# Single edits to a nanobody modeled against CDP-diacylglycerol pyrophosphatase

Target, CDP-diacylglycerol pyrophosphatase from Enterobacteriaceae: MVRHRKKYLGLFFAVLVVAGAAGGWYWHEREWKAGALWRIVSEKCVPGEQKNHNPAPCKEVNLQQGYVLLKDLNGPLQFLLMPVERITGIESPELLSPTTPNFFWDAWHERGVMAEKRGAPVPDTAISLAINSPTGRTQNQLHIHISCLRNDIRQTIDKFQYAVGAQWQPFPDNLAGEEWLARTLTPEELKNQSLFINFAQQVGGAAKQMGHFSLALVALKSGKLLALATERDLLHGNPASAEVLQDHTCAILTTPETQKP

Starting nanobody (VHH): DVQLVESGGGLVQPGGSLRLSCAASGRALSDFTMGWFRQAPGKEREFIGAISQDGGSTYYALSEKGRFTISRDNSKNTLYLQMNSLRPEDTAVYYCAARENIFILRTRYKYWGQGTLVTVSS

Structure prediction before any mutation:
Amino acid sequence: MVRHRKKYLGLFFAVLVVAGAAGGWYWHEREWKAGALWRIVSEKCVPGEQKNHNPAPCKEVNLQQGYVLLKDLNGPLQFLLMPVERITGIESPELLSPTTPNFFWDAWHERGVMAEKRGAPVPDTAISLAINSPTGRTQNQLHIHISCLRNDIRQTIDKFQYAVGAQWQPFPDNLAGEEWLARTLTPEELKNQSLFINFAQQVGGAAKQMGHFSLALVALKSGKLLALATERDLLHGNPASAEVLQDHTCAILTTPETQKP
Amino acid sequence: DVQLVESGGGLVQPGGSLRLSCAASGRALSDFTMGWFRQAPGKEREFIGAISQDGGSTYYALSEKGRFTISRDNSKNTLYLQMNSLRPEDTAVYYCAARENIFILRTRYKYWGQGTLVTVSS
């Protein structure tokens, strides 16, 4: 009886050690894969620009403004705006510093790369910017997705755009099956203050939990912008991924009624 | 794990005011985003507004148009709804509700009070 208990205790400890080692290996592999964008920025794009004026594989390295622009493999017109510095995502406290570059403005400013790649106009109303939360992403280098807006999301936004004012408030309808906070702002307001800082300052409790949220930016027909935020709710299937508002196939550009200049 | 009890309902004349209270027990109110809802007879439950955990942000349904004010006193573990300029169409059972999420304001409230009746009639 005592030998059987010692045998089962020894087996129990051996199972725990193997499970711990497997868990450690799995975590290491996930962390390595999640660093792929950071390695592209830090080992290729930035050094190539600094040494040879060659930003490849990035489309652009802007050392003065502190960002790179990378063509994403997904979809014909998706680009990623990323810091030259290591900033993991929306949860990073650096984003709330006034000295950190205004990456949402940089992404909006760079949106013209979509039309350049397309060889034809891409109206602002077909464009969406998105940053995912930690639970809604696979890469731990901050990246703002510059891509097409889903056509159904465009239609819902158009329906309710005049109901949203300049302060954060509930968007009147669900977008992609989730609730969002929304506010309108001008492009000048976006340029003059980081959306991360504005969100953290204007929405109670957000500053302490930035990693629970995902942000998007879209254009309104008026020429104003609409900022959108959603909160992580894993029990109800919301990882806080504003990318759910995007369509990387850019079907909105081939739908005649929504593509008019 | 939090129990919520509304009070302060009753009969009020049109144009009058009422202050509803929602007393919490079992857990600190500061753990929750709090919402107010109402349900008129034969209608679906309607979102009135919500207040953040620290009281720093309040959010109101567009339909109330500035007549209602949500506040909280975490030291008394109590949520308030101040209703002014009351109309007969404000007649409903009023509920407070709690959730842990910051921004999901209209749905997915986990803990509910039993309600307090407000009747606006001459």

The site on the target comprised loop residues including P170–N174, E179, W180, V203–G205, D233 and H236, strand residues L181, F213 and A229–E231, and helical residues F199 and A206. Numbering is sequential along each chain and follows no antibody scheme.

All structures were computed, so every effect on binding should be read as a prediction, not a measurement. Each trial made one edit to the current lead, the best design up to that point, and was compared with it.

## Trial 1: N101G

Binder N101, in CDR3, had no assignable contacts because the starting design could not be placed reliably. With glycine, predicted binding was stronger, and the variant became the current lead. G101 only grazed target E231, so any benefit may have come through the loop's conformation.

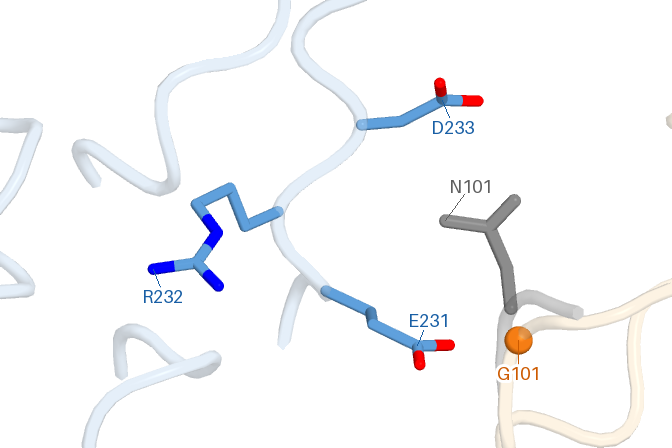
N101G beside target E231, R232 and D233, with the old side chain gray, the new one orange and target residues blue. Dashes in these pictures mark polar contacts in a single prediction; the description keeps to bonds found in a majority of the models.

## Trial 2: L105F

Phenylalanine replaced CDR3 residue L105, which lay against target E179. Predicted binding was essentially unchanged, and leucine stayed. The ring reached target W180 and L181 as well as E179, but the wider contact brought no evident advantage.

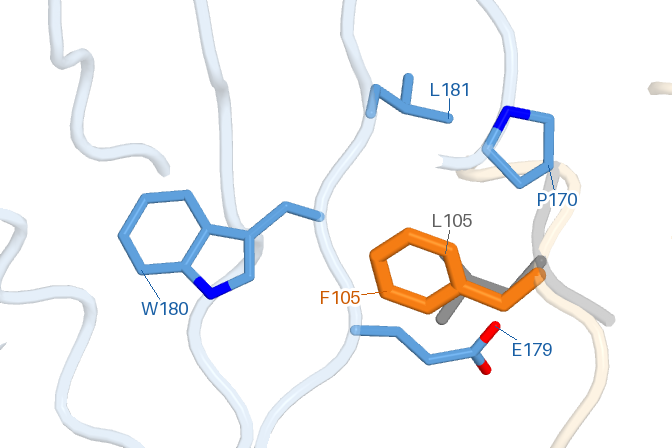
L105F with target P170, E179, W180 and L181.

## Trial 3: R106F

Binder R106, in CDR3, hydrogen-bonded to the backbone of target F171 and P172 and rested against P172 and E179. It also held E179 through a salt bridge and a backbone hydrogen bond. Phenylalanine came out behind in the prediction and was dropped. The variant had no dependable pose, plausibly because a phenyl ring offers neither charge nor hydrogen-bond donors.

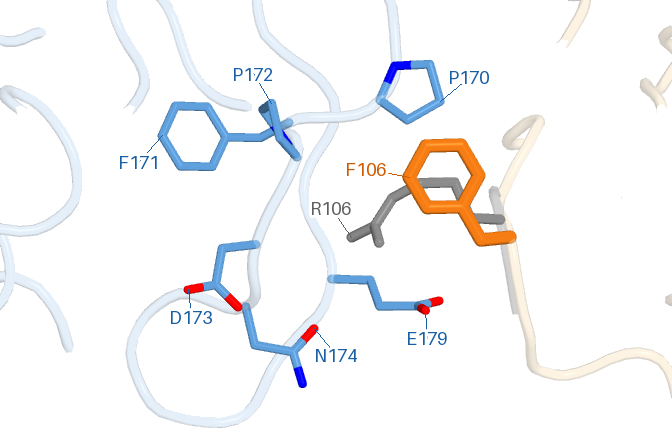
R106F with target P170–N174 and E179.

## Trial 4: Y59N

In CDR2, Y59 leaned on target Q169 and P170. Asparagine made predicted binding far weaker, so tyrosine was retained. The complex became uncertain. Aromatic rings stack well on proline, and a short amide probably could not cover the same surface.

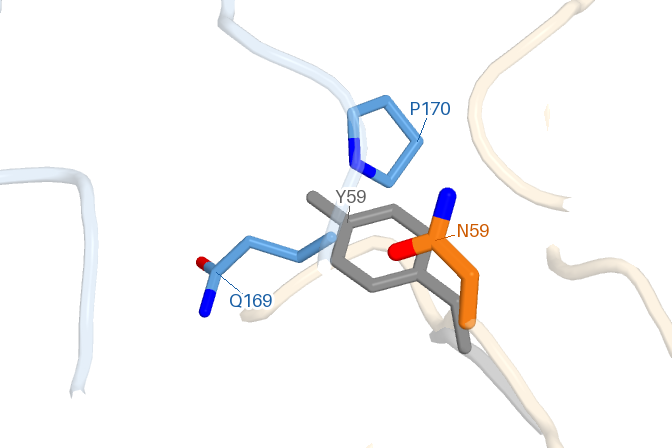
Y59N laid onto the earlier design's pose, with target Q169 and P170.

## Trial 5: R108G

CDR3 residue R108 formed salt bridges with target E178 and D233 and touched H236. Predicted binding improved with glycine, and the edit was carried forward. G108 made no consistent contact, but binder L105 now reached target L181. The loop may have settled in a way that outweighed the lost salt bridges, which often contribute little when exposed to water.

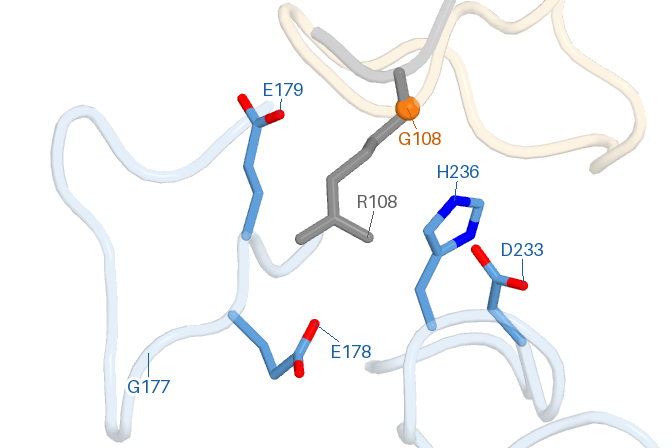
R108G with target G177–E179, D233 and H236.

## Trial 6: L105Y

In the current lead, L105 contacted target P170, E179 and L181. The tyrosine variant came out far behind in the prediction and was set aside. It could not be placed with confidence, perhaps because this version of the loop accommodated a large, rigid ring poorly.

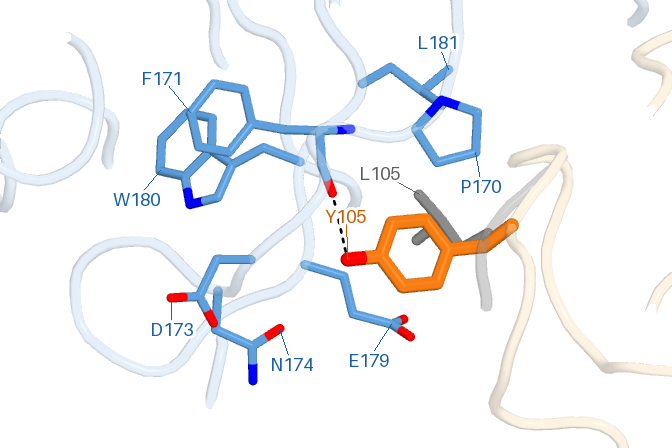
L105Y with nearby target residues, including P170, N174 and E179–L181.

## Trial 7: L105F

Phenylalanine again replaced binder L105, now with G108 present and the leucine touching target P170, E179 and L181. Predicted binding was sharply reduced, and the current lead stood. No reliable pose emerged. Because both aromatic residues fared badly in this background, tyrosine's hydroxyl was unlikely to be the sole problem in trial 6.

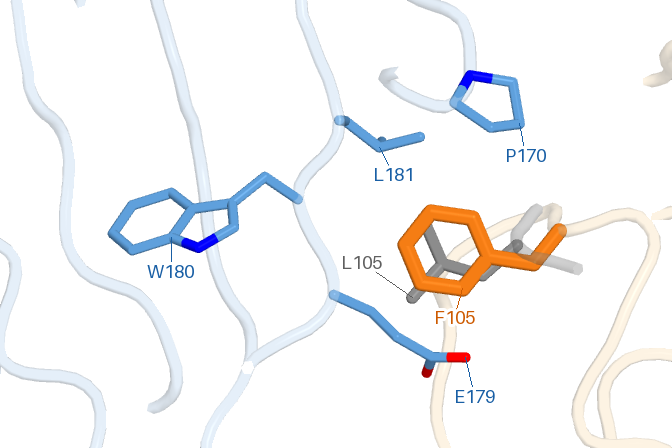
L105F beside target P170 and E179–L181.

## Trial 8: R106F

This edit was repeated with G108 in the binder, where R106 still engaged target F171, P172 and E179. Predicted binding was much weaker, and arginine was kept. The nanobody's placement was again doubtful, suggesting that the loop still depended on arginine's polar contacts.

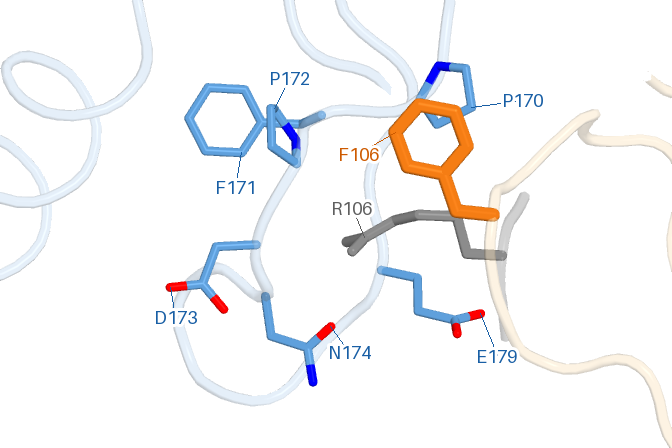
R106F beside target E179 and the P170–N174 segment.

## Trial 9: I102Q

CDR3 residue I102 nestled against target G205, A206 and F213, while its backbone hydrogen-bonded to E231. Glutamine greatly reduced predicted binding and was not adopted. No trustworthy complex was obtained. An amide is costly to strip of water, and this largely nonpolar patch probably offered little compensation.

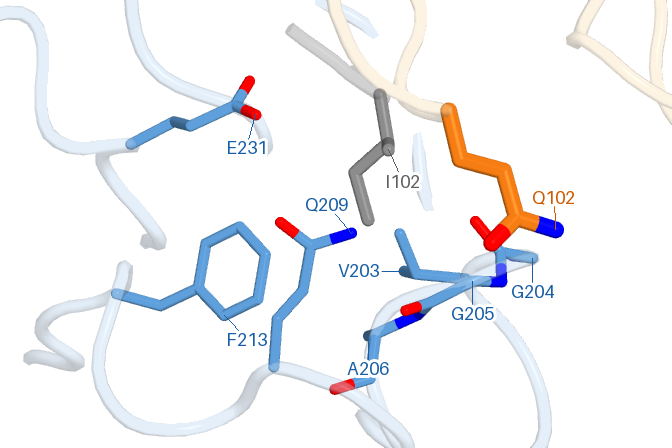
I102Q laid onto the earlier design's pose, with target V203–A206, Q209, F213 and E231.

## Trial 10: I102Y

Tyrosine replaced the same isoleucine, whose side chain met target G205, A206 and F213. In the prediction this variant fell far behind, leaving I102 in place. Its pose was also unresolved. Taken with glutamine, the result suggested a preference for a compact, nonpolar side chain.

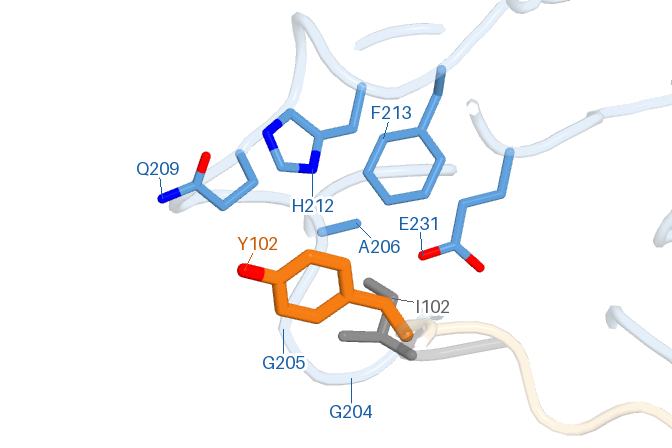
I102Y with target G204–A206, Q209, H212, F213 and E231.

## Trial 11: R106Y

Binder R106, which linked target E179 with the backbone of F171 and P172, was changed to tyrosine. Predicted binding was far weaker, and the edit was discarded. No contacts could be assigned securely. A hydroxyl can donate a hydrogen bond, but apparently could not substitute for a charged guanidinium group.

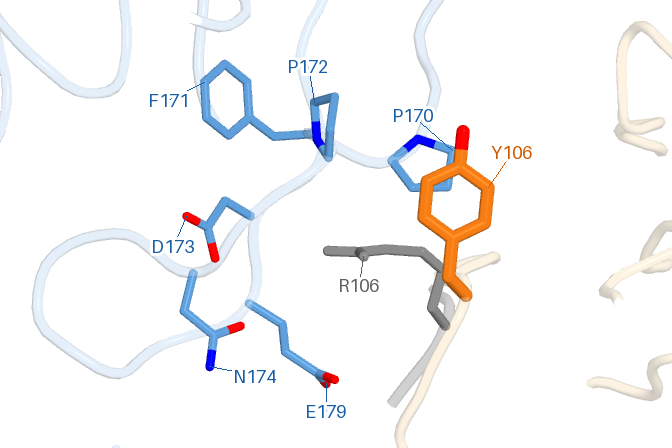
R106Y with target P170–N174 and E179.

## Trial 12: K110D

K110, in CDR3, had no persistent contact with the target. Reversing its charge with aspartate improved predicted binding, and this variant became the current lead. D110 only brushed target H236, too little to explain the gain. Reduced positive charge near an acidic surface may have helped.

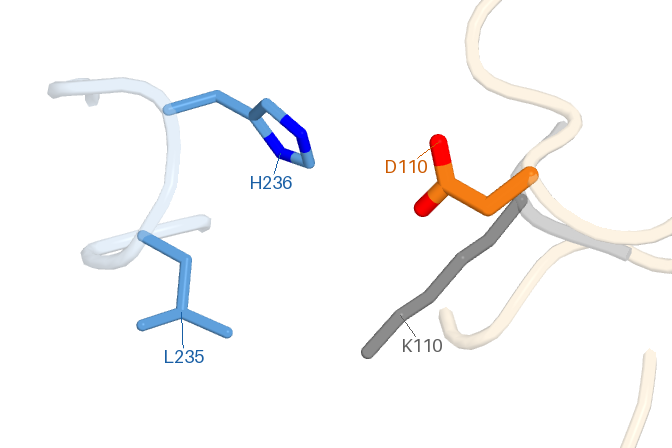
K110D with target L235 and H236.

## Trial 13: F103R

CDR3 residue F103 sat among target L181, F199, V203, F213 and A229–E231, with a backbone hydrogen bond to E231. Arginine came out behind in the prediction, so phenylalanine remained.

R103 still touched target V203 and F213, hydrogen-bonded to Q209 and the G204 backbone, and formed a salt bridge with E231, while binder R99 lost its own bridge to E231. Binder I102 traded target A206 and Q209 for G204, and binder R106 added contacts with P170 and D173. The new polar bonds seemingly did not repay poorer filling of a hydrophobic pocket.

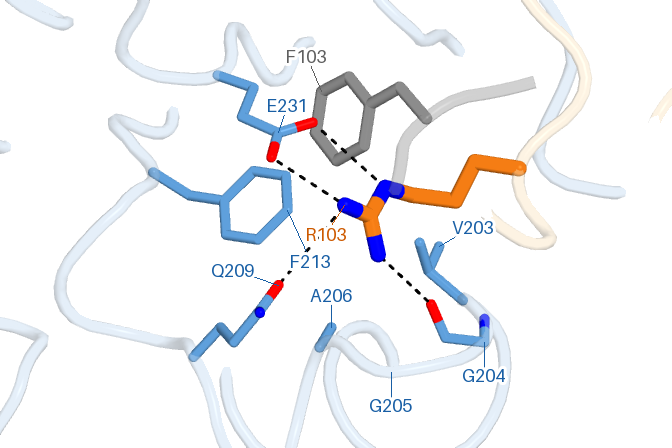
F103R with target V203–A206, Q209, F213 and E231.

## Trial 14: R106Q

Glutamine replaced binder R106, still the partner of target F171, P172 and E179. Predicted binding was greatly reduced, and the current lead was retained. The variant found no convincing pose. With a neutral polar residue faring poorly alongside the aromatics, arginine's combination of charge, reach and donors appeared to matter.

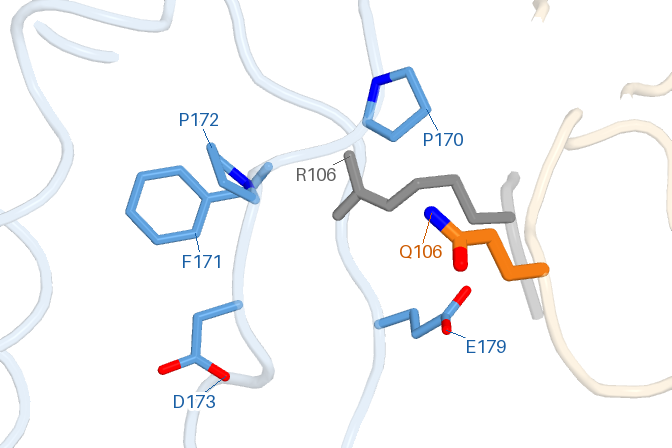
R106Q with target P170–D173 and E179.

## Trial 15: G101R

Binder G101, in marginal contact with target E231, became arginine. Predicted binding was about the same, and glycine was kept. R101 lay against target E231 and D233 and formed a salt bridge with D233. There was evidently room for a long side chain, though the cost of ordering and desolvating it may have canceled any gain.

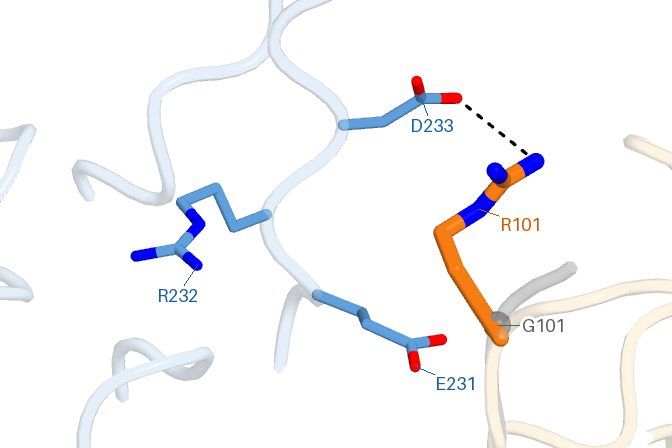
G101R with target E231, R232 and D233.

## Trial 16: L105F

With G101, G108 and D110 in the binder, phenylalanine replaced L105, which touched target P170, E179 and L181. Predicted binding was stronger, and the edit was kept.

F105 contacted target E179, W180 and L181, and binder I104 picked up P170. Binder Y59 lost target Q169, and binder R106 lost its contact and hydrogen bond with P172. The ring had the same partners as in trial 2, so those contacts alone did not explain the gain. Only K110D separated this variant from that of trial 7, suggesting that position 110 influenced how the loop accommodated the ring.

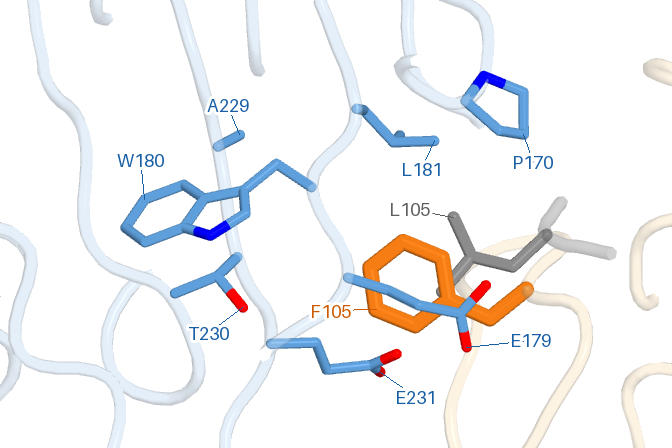
L105F with target P170, E179–L181 and A229–E231.

## The design with N101G, L105F, R108G and K110D

The best design overall came from trial 16: DVQLVESGGGLVQPGGSLRLSCAASGRALSDFTMGWFRQAPGKEREFIGAISQDGGSTYYALSEKGRFTISRDNSKNTLYLQMNSLRPEDTAVYYCAAREGIFIFRTGYDYWGQGTLVTVSS

Its predicted binding was far stronger than that of the starting nanobody, and its interface was modeled with confidence.

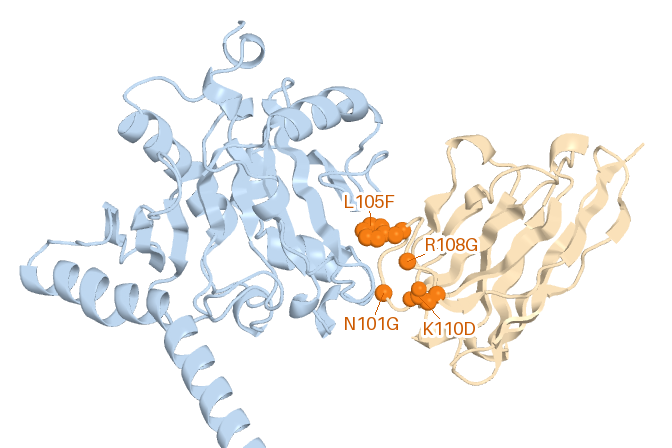
The whole final complex, with the target pale blue, the binder pale orange and side chains that differ from the start as orange spheres.

## What the predictions favored

CDR3 carried most of the modeled interface. The predictions favored compact, nonpolar I102 against target G205, A206 and F213, and aromatic F103 in the pocket lined by target L181, F199, V203 and F213. Both made backbone hydrogen bonds to target E231, which also paired with binder R99.

Arginine was favored at binder position 106, joining target E179 to the F171 backbone, with binder T107 also hydrogen-bonding to E179. Target P170 was covered by binder I104 and by Y59, where the aromatic ring was preferred to a small amide. R99, I104 and T107 were never varied, so their roles rested on modeled contacts alone.

Around this core, the predictions favored glycine or arginine at binder position 101, glycine over arginine at 108, and aspartate over lysine at 110, where it ultimately hydrogen-bonded to target H236. Phenylalanine at 105 helped only in the background containing both G108 and D110.

The predictions argued against aromatic or neutral replacements for R106, polar or bulky residues at 102, arginine in the F103 pocket, and valuing a peripheral residue simply because it formed a salt bridge.